Nanobody variants against the endoribonuclease YbeY

The surface this nanobody covers on its target, the endoribonuclease YbeY from the Patescibacteria group, is a stretch of beta strands flanked by helices, with exposed aromatic and aliphatic side chains lying among acidic ones. Every structure and binding outcome described here is computed, not measured.

Target sequence: MNSLWEKLKNRVLGRKYDLSLFFLPEKEMRRLNSTYRKKDYPANVLSFPLSKTAGEILINSFYKRKVKASTYLFIHSLLHLKGLGHGKRMSETETRMLRAIYPERYEAIMKEFFVSE

Starting nanobody sequence: ELQLVESGGGLVQAGGSLTVSCAASGFTFSTSAMGWSRQAPGKERELVAYITAMGVAYYEDTVKGRFTISRDNAKNTLYLQMNSLKPEDTAMYYCARLRFLGGSGGYWGQGTQVTVSG

Predicted starting complex, target first:
């Protein structure tokens, strides 16, 4: 997992991009989602661009041992930090990247998040 | 050159308070996640608190409610305020820069000794 995620980060953001990543409890993810997105539910993932070359990804610790799901959330976050918004280009790009990793499971993995986002 | 210099340790009685500090240089402090780890004699080093670049603090259960991590980005300084200290908090305390997936890209200074008596 660590070497795959490092490879994904370097491909999307570049090796010089300063990324930090933490798994946080549901309570903290809810508090942050309320503060920054004005939503009263725990976020699955939050992405914060800190500068042109630095960012922070915070993932709900519910996904810490759910490797396929957390990999999707990580890819999604990398694309947000790259500057993509929600929409067709984001969806197609994350599908292509996830399919390359999980050719048989990518649709099922993504379906888990269609409703909960 | 990246440097982390811890200070502020000392001898304190159980129930007392102490703040340790870490002066950082050689990297962009304001966009870096930072943490405090500690190592007691004969034990492995453990991360006791961290603060993300967005300012979110996290604490190990054994220190939660007693310790407060904070940062001053203008002074490139990380703090750990320790209240209600116990003898089991006795350790060398180390500042760390936390990076993607390994926690530490992890530059450790010399540490600062905290000794809790009684």
């Amino acid at each position: 997992m660590n070497s795959l995620w490092e490879k994904l980060k370097n491909r999307v953001l570049g090796r010089k991009y300063d990324l930090s990543l933490f798994f946080l409890p549901e309570k903290e993810m809810r508090r942050l989602n309320s503060t920054y997105r004005k939503k009263d539910y725990p976020a699955n993932v939050l992405s914060f661009p800190l500068s042109k070359t630095a960012g922070e990804i915070l993932i709900n610790s519910f996904y810490k041992r759910k490797v396929k799901a957390s990999t999707y959330l990580f890819i999604h976050s990398l694309l947000h930090l790259k500057g993509l918004g929600h929409g067709k280009r984001m969806s197609e790009t994350e599908t292509r990247m996830l399919r390359a990793i999980y050719p048989e499971r990518y649709e099922a993995i993504m379906k888990e998040f269609f409703v909960s986002e | 050159e990246l440097q982390l210099v811890e200070s502020g340790g000392g001898l304190v009685q159980a129930g007392g308070s102490l703040t340790v500090s870490c002066a950082a240089s050689g990297f962009t402090f304001s966009t870096s996640a930072m943490g405090w780890s500690r190592q007691a004699p004969g034990k492995e080093r453990e991360l006791v608190a961290y603060i993300t670049a967005m300012g979110v603090a996290y604490y190990e259960d054994t220190v939660k409610g007693r310790f407060t991590i904070s940062r001053d980005n203008a002074k490139n300084t990380l703090y750990l305020q320790m209240n209600s200290l116990k003898p089991e908090d006795t350790a060398m305390y180390y500042c760390a820069r936390l990076r993607f997936l390994g926690g530490s890209g992890g530059y450790w200074g010399q540490g600062t000794q905290v000794t809790v008596s009684g």

Residues are numbered sequentially along each chain, not by an antibody scheme. Each mutant is made from the best design so far, initially the starting nanobody.

Would p.Met54Asn/p.Arg97Lys strengthen the binder's grip? The binder's Met54, in CDR2, lies against target Tyr36, Phe48 and Leu50, while Arg97, in CDR3, forms a salt bridge with target Asp18. No, the predicted grip weakens, and the pair is dropped. Lys97 keeps the bridge, and Asn54 touches Phe48 and hydrogen-bonds to target Glu56 but misses Tyr36 and Leu50. Lost nonpolar contact may be the cause, though neither mutation is tested alone.

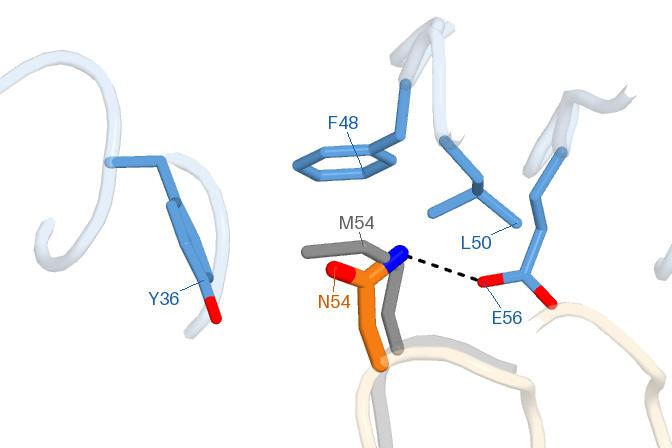
Close-up of p.Met54Asn, with the old side chain gray, the new one orange, and target Tyr36, Phe48, Leu50 and Glu56 blue. These views use one predicted model apiece and draw its polar contacts as dashes; the discussion ignores those that don't recur across predictions.

What is the call on p.Tyr50Asn/p.Arg97Asn: keep, cut or indifferent? The binder's Tyr50, in CDR2, rests on target Phe22, and Arg97 pairs with target Asp18. Cut; predicted binding worsens. The mutant has no reliable placement on the target, so its contacts are unknown. Losing the ring, the positive charge or both could be responsible.

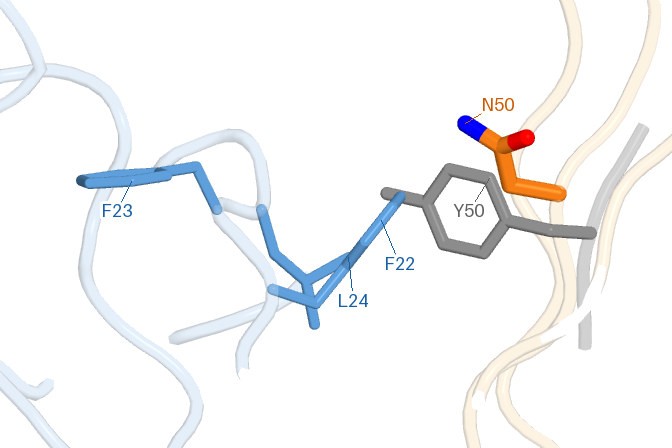
The p.Tyr50Asn site beside target Phe22, Phe23 and Leu24.

Is p.Arg99Gly predicted to improve on the best design so far? The binder's Arg99, in CDR3, also forms a salt bridge with target Asp18. Yes, it is a predicted improvement, and Gly99 is carried forward. Glycine makes no lasting contact, while binder Val56 gains one with target Glu28. Perhaps the bridge adds little with Arg97 already there, and glycine lets the loop settle more comfortably.

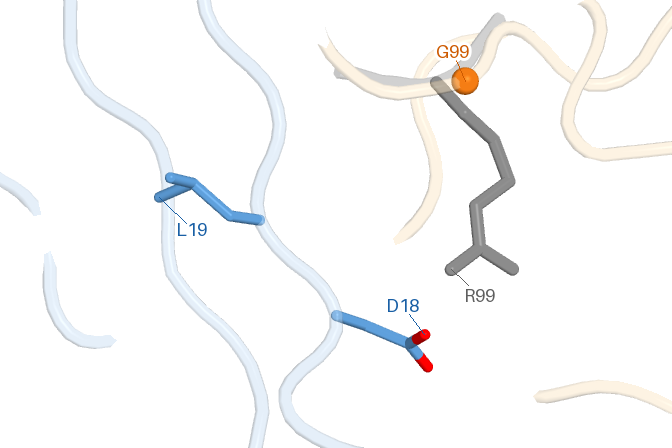
The p.Arg99Gly site with target Asp18 and Leu19.

Does p.Met54Arg give the target a stronger partner? The binder's Met54 now touches target Tyr36 and Phe48 and makes a backbone hydrogen bond to Glu56. No, the predicted partner is far weaker, and methionine stays. No dependable bound arrangement emerges. A likely reason is the cost of stripping water from a charged group to fit it into a largely nonpolar patch.

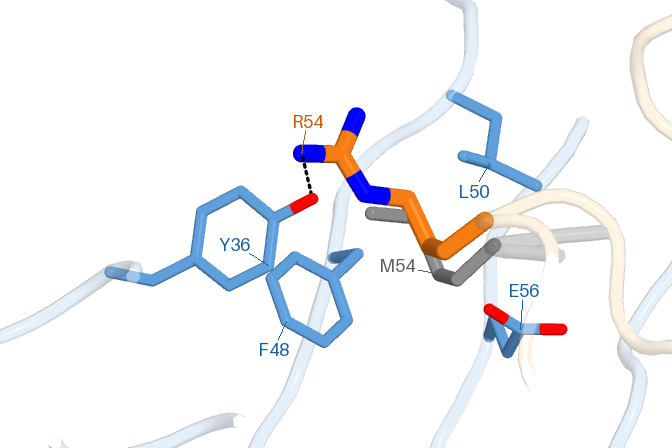
Target Tyr36, Phe48, Leu50 and Glu56 around p.Met54Arg.

Could p.Thr52His/p.Ala53Asn boost affinity for the target? Both CDR2 residues hydrogen-bond to target Glu56, Ala53 through the backbone, and Thr52 also touches target Phe22. No, computed binding falls sharply, and both mutations are discarded. The binder's position becomes uncertain. The larger side chains may crowd a loop that sits close to the strands, but their effects cannot be separated.

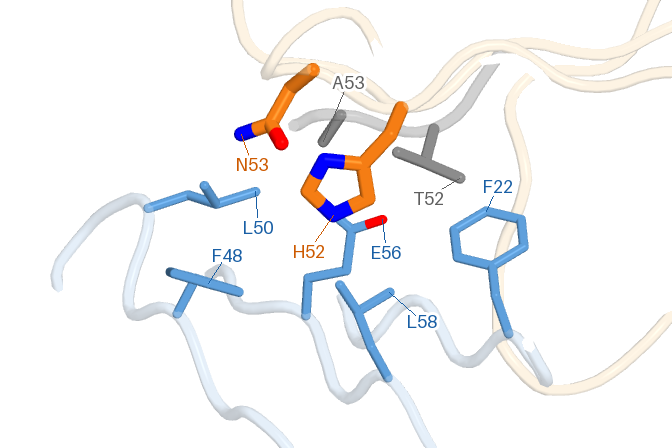
Close-up of p.Thr52His/p.Ala53Asn with target Phe22, Phe48, Leu50 and Glu56.

Would p.Val56Lys tighten the binder's hold? Its Val56, in CDR2, nestles against target Leu24, Glu28 and Leu32. No, the modelled hold is much weaker, so valine remains. The complex cannot be modelled with confidence. Although Glu28 offers an opposite charge, lysine probably suits the leucines poorly and may be repelled by nearby target Arg31.

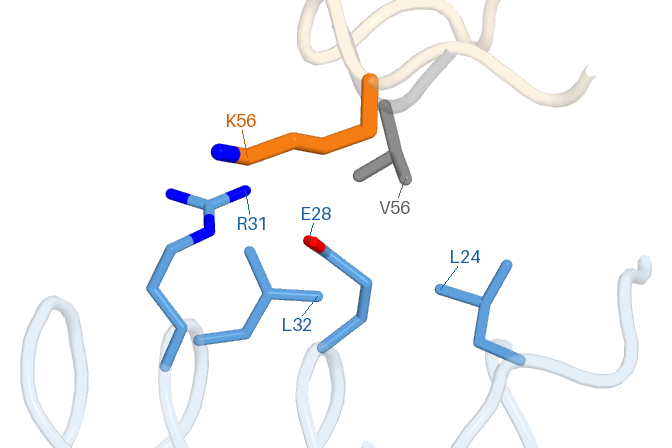
The p.Val56Lys mutant laid onto the earlier design's pose, with target Leu24, Glu28, Arg31 and Leu32.

Keep, cut or indifferent: where does p.Leu101Asn fall? The binder's Leu101, in CDR3, leans on Asn2 and Trp5 in the target's first helix. Cut; computed binding worsens. Asn101 only grazes target Asn2 and Leu21, and binder Val56 loses touch with target Glu28. A polar amide is probably a poor substitute for leucine against the broad tryptophan ring.

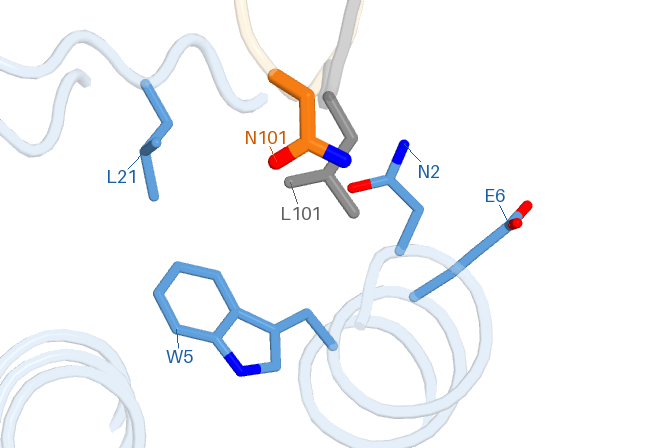
The p.Leu101Asn site with target Asn2, Trp5, Glu6 and Leu21.

Is the p.Tyr50Phe mutant expected to be an improvement? The binder's Tyr50 sits against target Phe22. No, it is a predicted step backward and is set aside. Phe50 still meets Phe22, while binder Val56 loses target Glu28. Only a hydroxyl has gone, and the contacts do not clearly explain the decline.

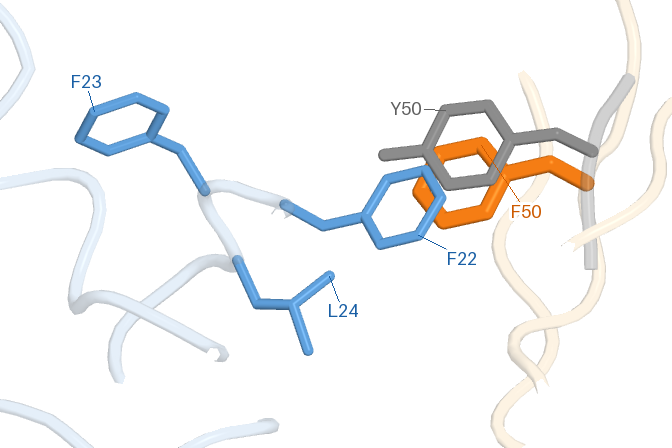
Target Phe22, Phe23 and Leu24 beside p.Tyr50Phe.

Does p.Ala33Pro make a stronger partner for the target? The binder's Ala33, in CDR1, touches target Phe22. No, the predicted partner is about equivalent, and alanine stays. Pro33 reaches target Ser20 as well as Phe22, while binder Phe100 loses contact with target Lys9. The gain and loss may offset each other.

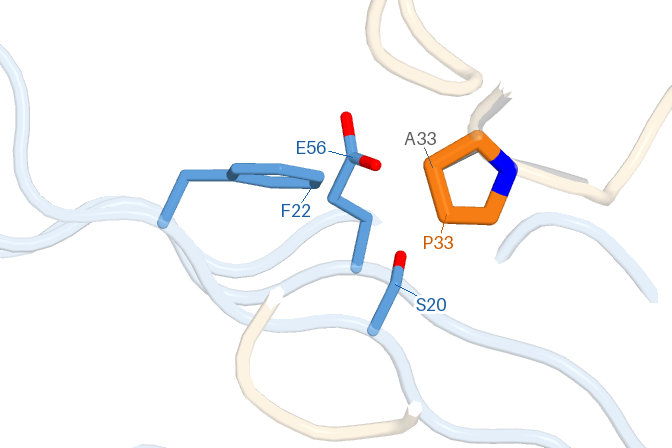
Close-up of p.Ala33Pro with target Ser20, Phe22 and Glu56.

Could p.Tyr58Ile raise the binder's affinity? Its Tyr58, in CDR2, has no consistent contact with the target. Yes, predicted binding rises, and Ile58 is carried forward. The isoleucine settles against target Leu24. Its branched, nonpolar side chain seems to fit this leucine better than the flat ring does, extending the hydrophobic interface.

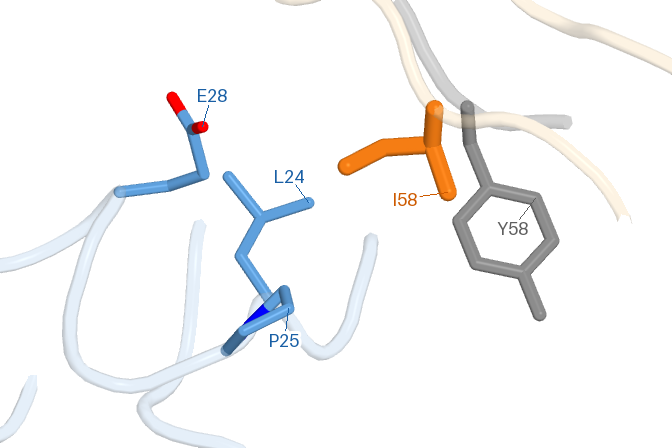
The p.Tyr58Ile site beside target Leu24, Pro25 and Glu28.

Would p.Met54Val strengthen the grip on the target? The binder's Met54 lies on target Tyr36 and Phe48, with a backbone hydrogen bond to Glu56. No, predicted binding stays roughly where it is, and methionine is retained. Val54 gives up Tyr36 but preserves the Phe48 contact and the hydrogen bond, suggesting that a smaller nonpolar residue is enough here.

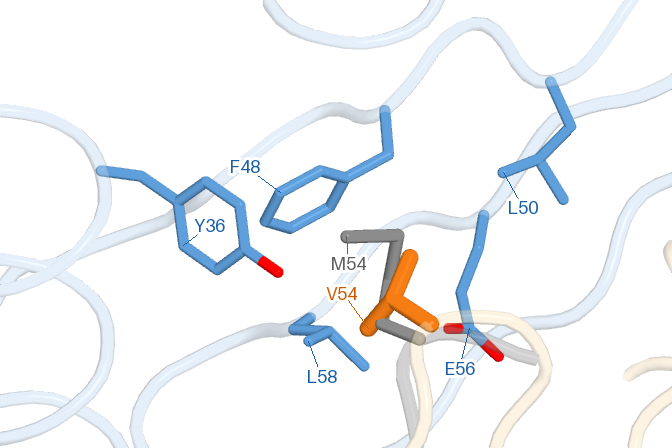
Target Tyr36, Phe48, Leu50 and Glu56 around p.Met54Val.

What is the verdict on p.Tyr50Val/p.Gly106Thr: keep, cut or indifferent? The binder's Tyr50 contacts target Phe22, whereas Gly106, in CDR3, has no stable target contact. Keep; modelled binding improves, and both mutations go forward. Val50 still touches Phe22, and Thr106 makes no lasting contact. Binder Ile58 now reaches Phe22 too, and Met54 presses against target Glu56, though Val56 loses target Glu28. The smaller valine may let CDR2 sit closer, but an indirect contribution from Thr106 is also possible.

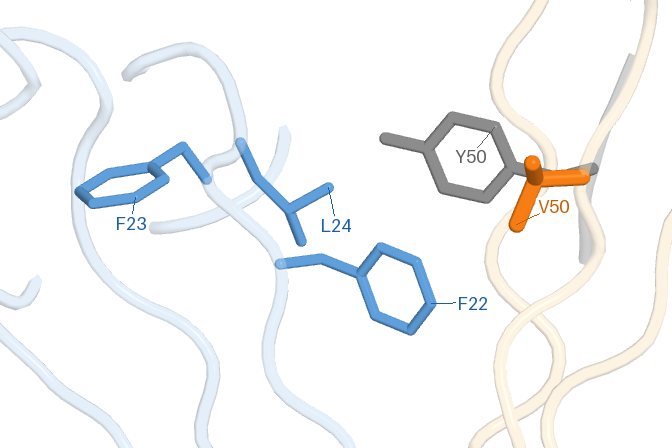
Close-up of p.Tyr50Val with target Phe22, Phe23 and Leu24.

Is p.Ile58Tyr/p.Gly99Arg predicted to improve on the best design so far? The binder's Ile58 spans target Phe22 and Leu24, and Gly99 has no regular partner on the target. No, it is a large predicted step backward and is not adopted. Tyr58 touches target Pro25 instead, Arg99 regains its bridge to target Asp18, and binder Met54 loses its packing against target Glu56. The restored bridge apparently cannot make up for the lost packing, consistent with the earlier single mutations at these positions.

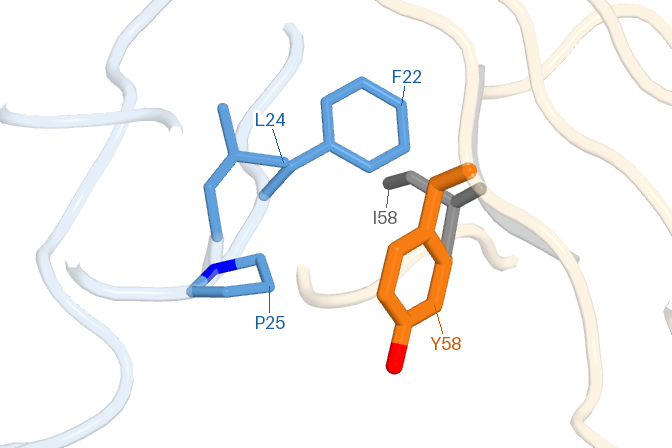
The p.Ile58Tyr site with target Phe22, Leu24 and Pro25.

Does the target gain a stronger partner from p.Thr52Lys/p.Met54Ser? The binder's Thr52 touches target Phe22, Met54 touches target Tyr36, Phe48 and Glu56, and both hydrogen-bond to Glu56. No, the predicted partner is much weaker, and neither mutation is kept. There is no trustworthy model of the contacts. Lysine may be too long for this spot, and serine too small and polar to cover the aromatic patch.

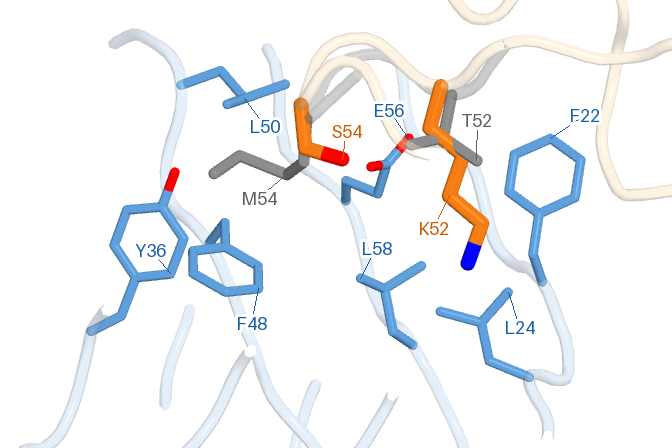
The p.Thr52Lys/p.Met54Ser mutant laid onto the earlier design's pose, with target Phe22, Tyr36, Phe48 and Glu56.

Could p.Met54Glu/p.Leu101Ala boost affinity? The binder's Met54 sits among target Tyr36, Phe48 and Glu56, and Leu101 covers target Asn2 and Trp5. No, expected binding drops steeply, and the pair is rejected. How this mutant would dock is unclear. Glutamate may repel Glu56, and alanine may leave Trp5 uncovered; either could account for the drop.

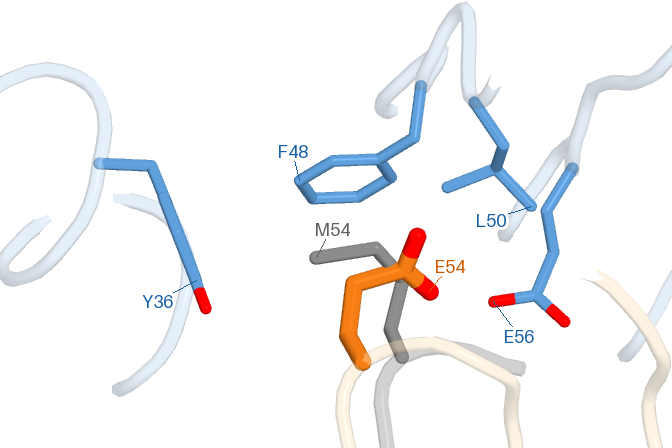
Close-up of p.Met54Glu with target Tyr36, Phe48, Leu50 and Glu56.

Keep, cut or indifferent for p.Thr31Ser? The binder's Thr31, in CDR1, touches target Leu50 and Ala54. Indifferent; predicted binding is about flat, and threonine stays. Ser31 holds on to Leu50 but not Ala54, and binder Met54 loses its packing against target Glu56. The threonine methyl group appears to contribute little.

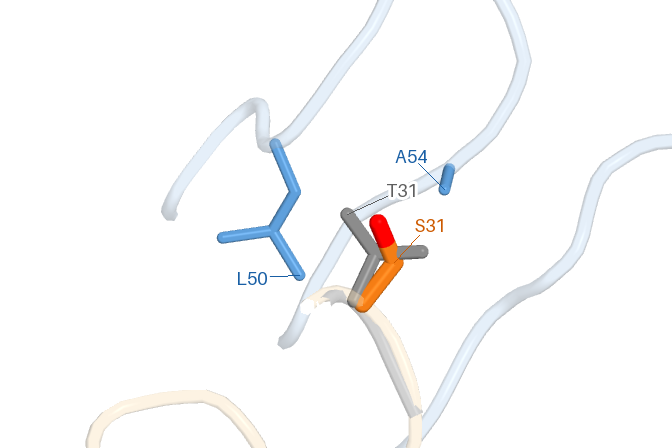
The p.Thr31Ser site beside target Leu50 and Ala54.

Would p.Val56His strengthen how the binder grips the target? Its Val56 rests against target Leu24 and Leu32. No, the predicted grip is far weaker, and valine is retained. His56 keeps Leu32 and hydrogen-bonds to target Arg31 but loses Leu24, while binder Met54 gains target Leu50. As with lysine, a larger, more polar side chain seems ill suited to the leucines, even with a new hydrogen bond.

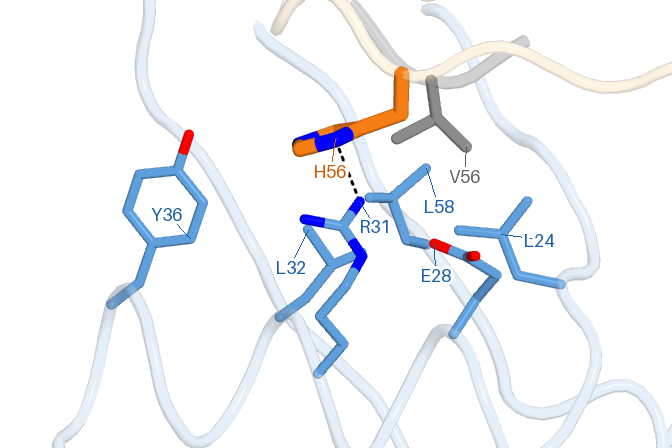
Target Leu24, Glu28, Arg31 and Leu32 around p.Val56His.

The best design overall carries p.Tyr50Val/p.Tyr58Ile/p.Arg99Gly/p.Gly106Thr. It is predicted to bind far better than the start, and its interface is modelled with confidence.

Final nanobody sequence: ELQLVESGGGLVQAGGSLTVSCAASGFTFSTSAMGWSRQAPGKERELVAVITAMGVAIYEDTVKGRFTISRDNAKNTLYLQMNSLKPEDTAMYYCARLGFLGGSGTYWGQGTQVTVSG

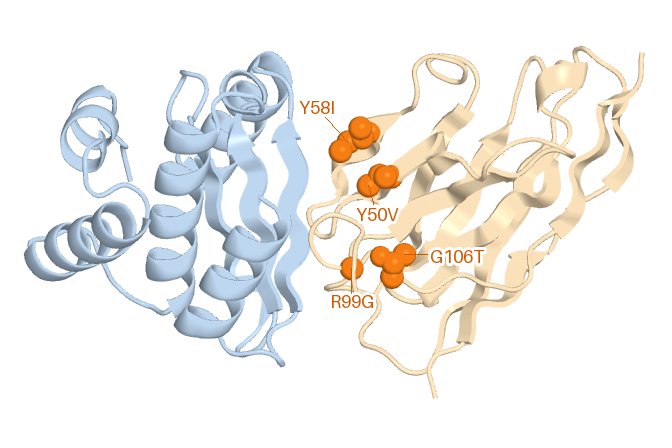
The whole final complex, with the target pale blue, the binder pale orange and the side chains that differ from the start as orange spheres.

What does this target want from a binder? The predictions favor close, mostly nonpolar packing around target Phe22, supplied by binder Ala33, Val50, Thr52, Ile58 and Leu98. They prefer isoleucine to tyrosine at 58, and favor valine at 50 in company with Thr106. They also favor compact, nonpolar Val56 against target Leu24 and Leu32, and methionine or valine at 54 against target Phe48, with binder residues 52 to 54 hydrogen-bonding to target Glu56. In CDR3 they favor glycine at 99 and leucine at 101, the latter against target Trp5. Binder Phe100 lies between the first helix and the strands, Arg97 pairs with target Asp18, and Ser104 hydrogen-bonds to target Glu6, though none of these is tested alone.

Serine at binder position 31 and proline at 33 appear tolerated. The predictions argue against charge at 54, large polar residues at 56, a small polar residue at 101 and, less certainly, extra bulk at 52 and 53. On this surface, they do not favor giving up nonpolar packing to gain a salt bridge or hydrogen bond.